Nanobody replacements against a GrpB family protein

The starting design is a nanobody that sits on a mostly helical surface of a GrpB family protein from Bacteroidota. All structures and binding effects here are model predictions, not experimental findings.

Target, possibly a single domain: MTNFIEPHKKEWKTEFDNLRRVLLKILDGYDVDIQHVGSTAISGLHAKPILDIDIIIENKHRLGEIAIELEKVGYQNRGEQGISGRFAFRQTSTLTPKTDHAKKWQKHHLYVCFADSLALKNHLLFRDALLLDEKLVEQYSLLKIRLTKENGMTRDKYTERKTDFIVSVLESLGLDKKELHKITSENCTDRL

Starting nanobody: QVQLQESGGGLVQPGGSLRLSCAASGSISNIYAMGWYRQAPGKQREQVATILGRRFTNYADSVKGRFTISRDNAKNTVYLQMNSLKPEDTAVYYCNARWLDDSGRPLDSWGQGTQVTVSS

A model of the two together, with the target as the first chain:
Amino acid sequence: MTNFIEPHKKEWKTEFDNLRRVLLKILDGYDVDIQHVGSTAISGLHAKPILDIDIIIENKHRLGEIAIELEKVGYQNRGEQGISGRFAFRQTSTLTPKTDHAKKWQKHHLYVCFADSLALKNHLLFRDALLLDEKLVEQYSLLKIRLTKENGMTRDKYTERKTDFIVSVLESLGLDKKELHKITSENCTDRL
Amino acid sequence: QVQLQESGGGLVQPGGSLRLSCAASGSISNIYAMGWYRQAPGKQREQVATILGRRFTNYADSVKGRFTISRDNAKNTVYLQMNSLKPEDTAVYYCNARWLDDSGRPLDSWGQGTQVTVSS
């Protein structure tokens, strides 16, 4: 297994802030909140250098319009992909989102999430817990490092072992058995 | 490996108080959560109170405002202060620690359990 994670880079926050600013312009007139989630949002945490970005909408009826605006600037709508209330949008190139000047953006995963979705809930709960607790950051970072160095580690096993930790943390944060079952059956922790 | 040693259970009258203690030893630097669970006869084990990381606490609705979980990081000990005890709090109380083994796998360690009995 090659090591595909790196120490936290301060530039990830700056790159997210720039993306957020542009995305808010693209979605001007829509009531959205745009959040940096996943491991790159957490100072001190080893991560793949791929940002995870959630666009949060209260009004579900706006999804179609928002998807059109995102497609106009070079995102490919991938739908829910089996995760209820989370709609994936793939960059079609490093120049996505398109602006007046060609700009190469930090690689990122973009999602539109319903405000009441379980996927959004676990994205925010996990991030916020780690942002406020250096012990959790230390443990998760060490887990990732150990897994990437383990002989015979595969991408599938790496994802599974991460998921076990993430689910145990979410359970400790108060998610009930029905929520935890849905998270594991839908693989809602894929970007944590 | 993480070992847990509990103390503080016993018999108490309704409205009384008890303080449970649980000391952790072994691979304590790998612990990322500690807490208290309970099991009454004929019921499943249920969460009572947990501490995730250093500061995130969570309580069962039935104990909110009456029980307080706290942790002494220097002693690697978690406490459960139980006030205003009711007969329905009668159960075996178990300490739990969640930790990562040398291979990074999440594991639970459990104490032996301590009986709390609230006389009616």

Numbering is sequential along each chain, with no antibody scheme. The nanobody's Y32 (CDR1), L52 and F56 (CDR2), and L100 and P106 (CDR3) cover a hydrophobic patch that includes target L132, L136, F165, V169 and L173. At its edge, nanobody R98 forms a salt bridge with target E171. Each mutant is made from and compared with the template, the best design so far.

1. Q: What does R54S+W99Y do? A: The mutant is less likely to bind, by the model. R54 in CDR2 hydrogen-bonds to target D133 through its backbone, which serine could also do, and W99 in CDR3 has no lasting target contact. The mutant cannot be placed reliably, and those contacts do not explain why.

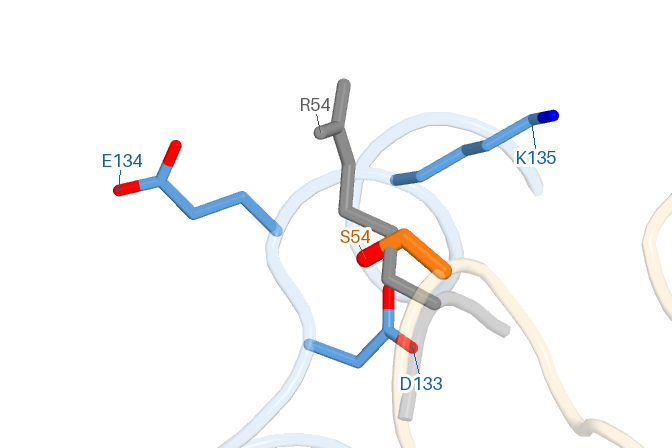
R54S near target D133, E134 and K135, with the old side chain gray, the new one orange and the target's residues blue. Here and below, any dashes link polar atoms that lie close in one sampled model; some don't hold up in repeat predictions, and the text doesn't count them.

2. Q: How does F56K+S103D fare? A: The model rates binding less likely and finds no dependable pose. F56 rests against target A129, L132 and L173, while the backbone of S103 in CDR3 bonds to target R161. Lysine may bring an unwelcome charge to a nonpolar surface, though either replacement could be responsible.

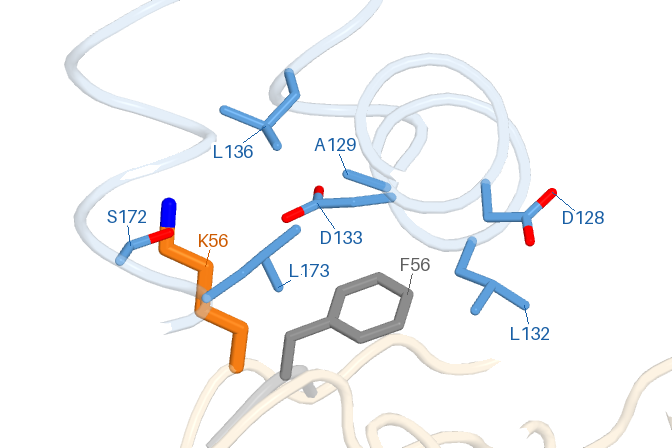
F56K beside target A129, L132 and L173.

3. Q: What about D102E+P106Y, both in CDR3? A: This mutant is less likely to bind, by the model. D102 only grazes target R146, whereas P106 lies against target D164 and F165. Exchanging a compact, rigid proline for tyrosine could reshape the loop, but no reliable pose emerges to check this.

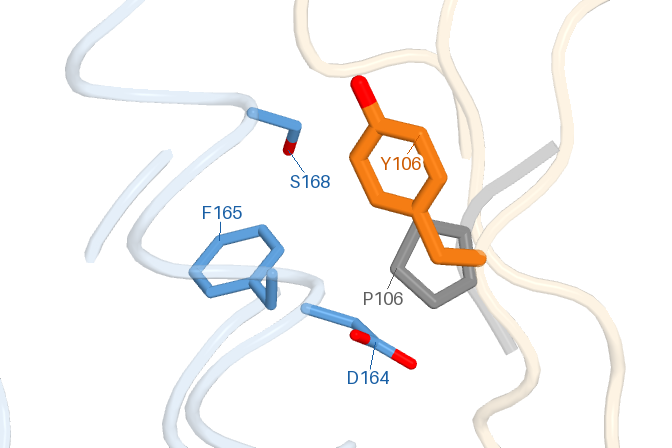
P106Y laid onto the template's pose, near target D164, F165 and S168.

4. Q: What comes of F56Q+D102Y? A: Predicted binding becomes less likely. Polar glutamine replaces the ring against target A129, L132 and L173, and tyrosine removes a negative charge near target R146. With the mutant's position uncertain, neither can be singled out.

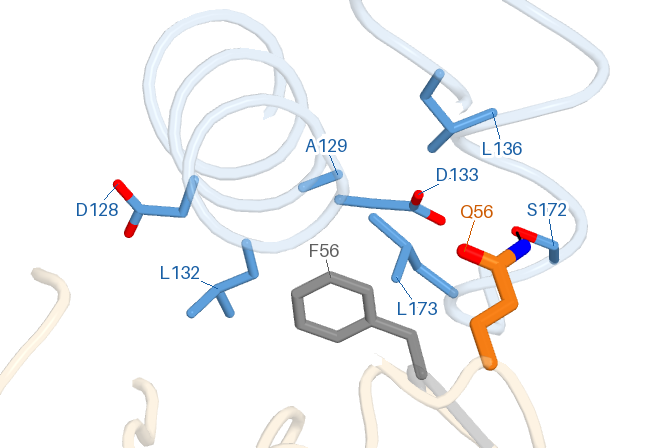
F56Q near target A129, L132 and L173.

5. Q: How does the model judge L100N+S103N? A: As less likely to bind, with no settled pose. L100 leans on target Q139 and F165, and asparagine is probably a poorer partner for that aromatic ring. S103 reaches target R161 through its backbone, so the effect of its new side chain is unclear.

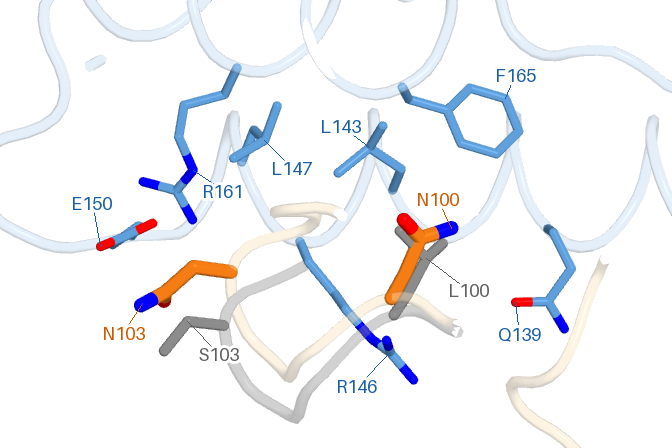
L100N+S103N laid onto the template's pose, near target Q139, R161 and F165.

6. Q: What happens with R54D+R98K? A: The mutant is far more likely to bind, by the model, and becomes the template. D54 keeps the backbone bond to target D133 despite their like charges. K98 keeps the salt bridge to target E171 and rests on S168, giving up arginine's hydrogen bonds to target S168 and S172. Framework Q47 gains a bond to the target's E171 backbone, while S103 loses its bond to target R161. Aspartate may suit the nearby target K135 better than arginine does, but neither replacement is tested alone.

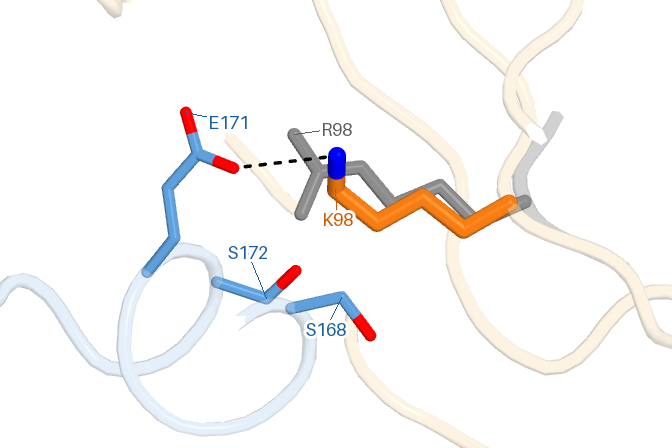
R98K beside target S168, E171 and S172.

7. Q: What is the effect of A33P+P106A? A: By the model, binding is far less likely, and the nanobody sits differently. A33 in CDR1 had only brushed target S172; P33 lies against target L132. A106 just reaches that same leucine, losing proline's contacts with target D164 and F165. Adding one proline and removing another may alter both loops.

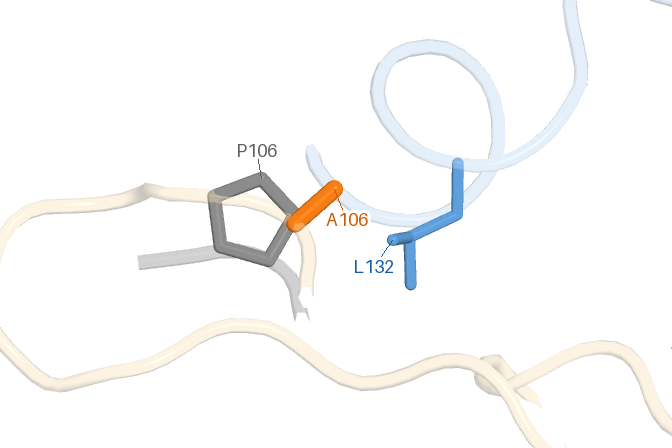
P106A near target L132, with the two designs superimposed.

8. Q: Where does Y32F+L107V lead? A: To a mutant more likely to bind, by the model, and a new template. F32 stays against target F165, S168 and V169, without tyrosine's hydrogen bond to S168 or its contact with L136. Position 107 in CDR3 has no persistent target contact either way. Nanobody S103 regains its bond to target R161, R105 rests on that arginine and forms a salt bridge with target D164, and L100 leaves target Q139. A plain ring may suit this patch, though V107 could act by adjusting CDR3.

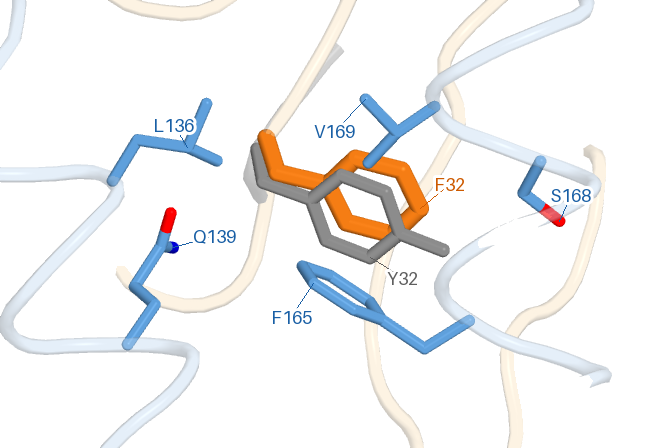
Y32F among target L136, F165, S168 and V169.

9. Q: How does F32Y+L52Y compare? A: It is far less likely to bind, by the model, and has no trustworthy pose. L52 fits against target L136, V169, S172 and L173, where tyrosine may be too bulky. The hydroxyl also returns at position 32, so the cause is ambiguous.

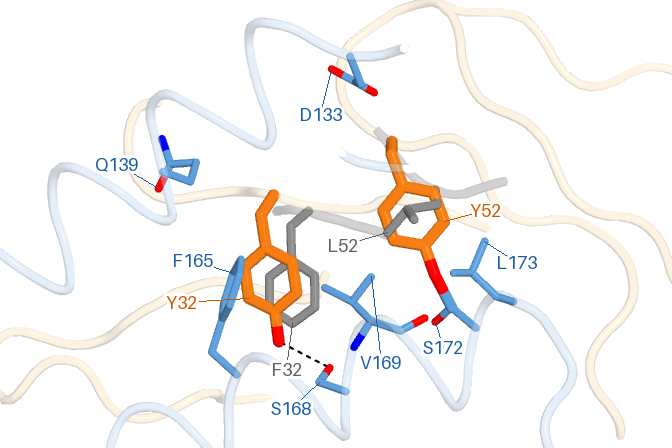
F32Y+L52Y near target F165, S168, V169, S172 and L173.

10. Q: And F32Y+L52I? A: The model again finds binding far less likely and cannot place the mutant reliably. Isoleucine keeps leucine's size and nonpolar character against target V169 and L173, but branches closer to the backbone. The shared F32Y is a suspect, although earlier templates hold their pose with Y32.

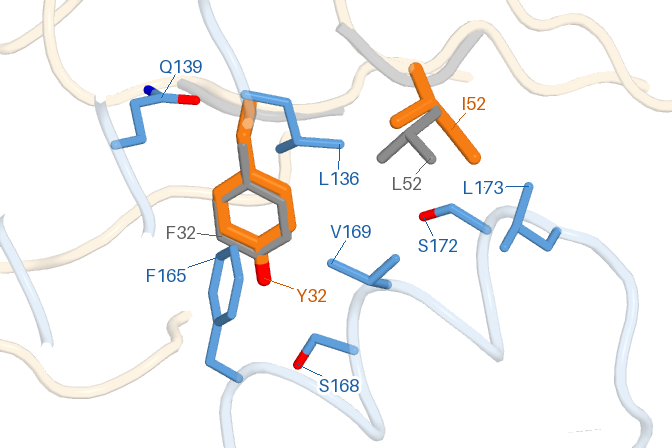
F32Y+L52I laid onto the template's pose, near target L136, F165, V169 and L173.

11. Q: What does I31N+P106D bring? A: A mutant far less likely to bind, by the model. I31 in CDR1 had bonded through its backbone to target Q139, and P106 had rested on target D164, F165 and S168. In the altered pose, N31 meets target L125 and D106 skims target L132. Losing proline's shape, or repulsion from target D164, could contribute.

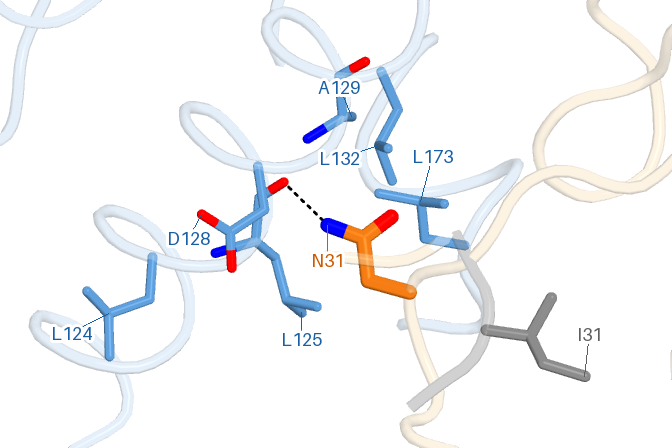
I31N near target L125, with the two designs superimposed.

12. Q: What follows from L100I+D102Y? A: Binding is predicted to be far less likely. I100 still contacts target F165, but Y102 hardly reaches target R146, to which the D102 backbone had bonded. Losing that bond and a complementary charge may matter, as may isoleucine's different shape.

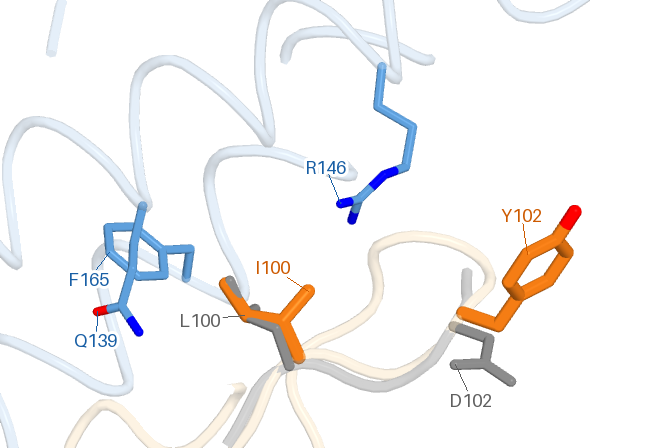
L100I+D102Y near target Q139, R146 and F165.

13. Q: How does T50N+S103I turn out? A: Far less likely to bind, by the model. T50 in CDR2 hydrogen-bonds to the backbone of target S172, whereas N50 merely rests on that serine. I103 keeps the backbone bond to target R161, but nanobody R105 loses its packing there and its salt bridge with target D164. Weaker anchoring of both loops is a plausible reason.

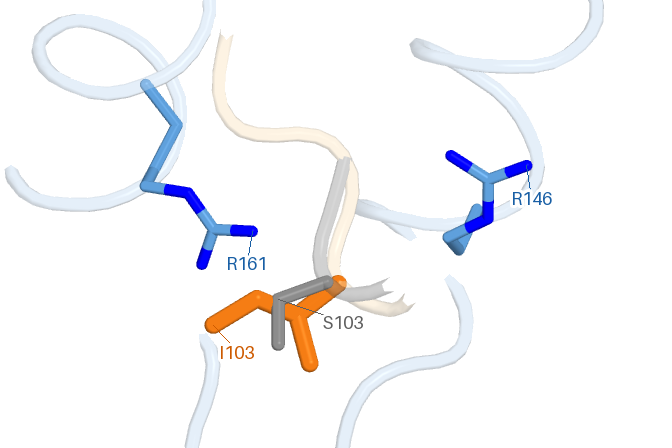
S103I near target R146 and R161.

14. Q: What does the model make of F32L+P106Y? A: It considers binding far less likely and offers no reliable pose. Leucine removes the ring against target F165, S168 and V169, while tyrosine adds bulk beside target D164 and F165. Either could spoil the fit around that phenylalanine.

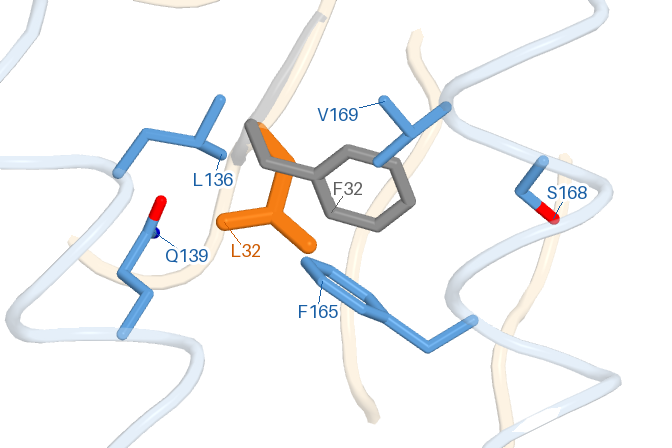
F32L laid onto the template's pose, near target F165, S168 and V169.

15. Q: What results from L52I+F56S? A: The mutant is more likely to bind, by the model, and takes over as template. I52 keeps target S172 and L173 but leaves L136 and V169. S56 only grazes target A129 and L173, while nanobody R55 gains a backbone bond to target D133. A smaller residue at 56 may let CDR2 settle differently. Its ring is therefore dispensable here, and isoleucine is acceptable at 52.

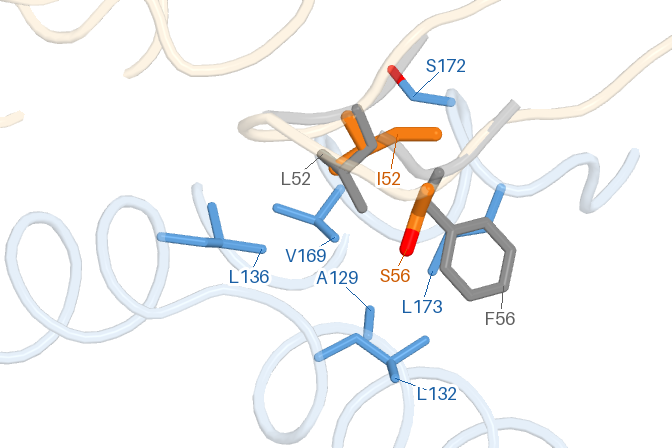
L52I+F56S near target A129, L132, S172 and L173.

16. Q: What does N30Y+F32S do in CDR1? A: It makes binding far less likely, by the model. Y30 lies against target Q139, which N30 only brushed. S32, however, loses target F165, S168 and V169 and just reaches L136 and Q139. Nanobody D54 also leaves target K135, and R55 loses its bond to target D133. The new contact probably cannot make up for the missing ring.

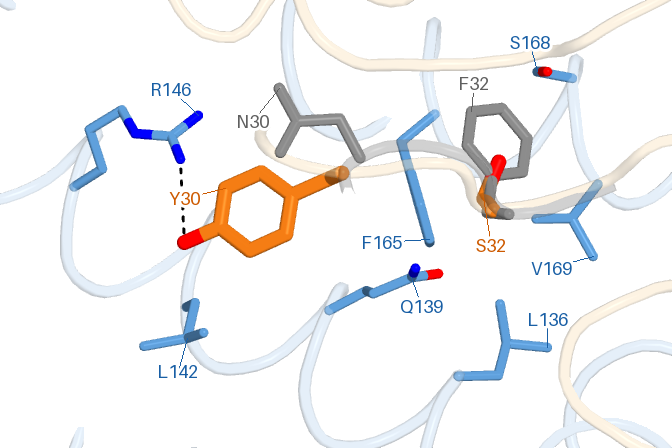
N30Y+F32S near target Q139, F165, S168 and V169.

The best design overall is mutant 15, carrying Y32F+L52I+R54D+F56S+R98K+L107V. By the model, it is far more likely to bind than the starting design, and its interface is confidently predicted.

Final nanobody: QVQLQESGGGLVQPGGSLRLSCAASGSISNIFAMGWYRQAPGKQREQVATIIGDRSTNYADSVKGRFTISRDNAKNTVYLQMNSLKPEDTAVYYCNAKWLDDSGRPVDSWGQGTQVTVSS

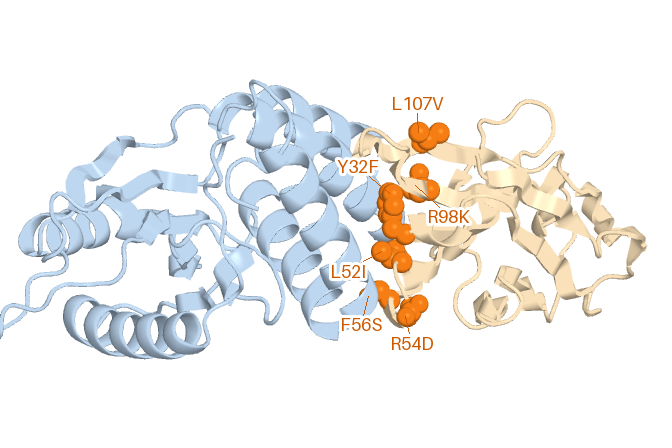
The final complex, with the target pale blue, the nanobody pale orange and side chains that differ from the start as orange spheres.

The predictions favor a nonpolar center: phenylalanine at nanobody position 32 against target F165 and V169, leucine at 100 on F165, leucine or isoleucine at 52 on L173, and proline at 106 beside D164. Around it, they favor the nanobody's K98 and R105 pairing with target E171 and D164, T50 bonding to the target's S172 backbone, D54 near target K135, and a small serine at 56 alongside I52. Backbone bonds from CDR1 to target Q139, CDR2 to D133, and CDR3 to R146 and R161 complete the rim.

They disfavor mutants that remove the ring at 32, replace P106, or put tyrosine at 52 or 102. Because every replacement comes paired with another, these preferences are inferences from combinations.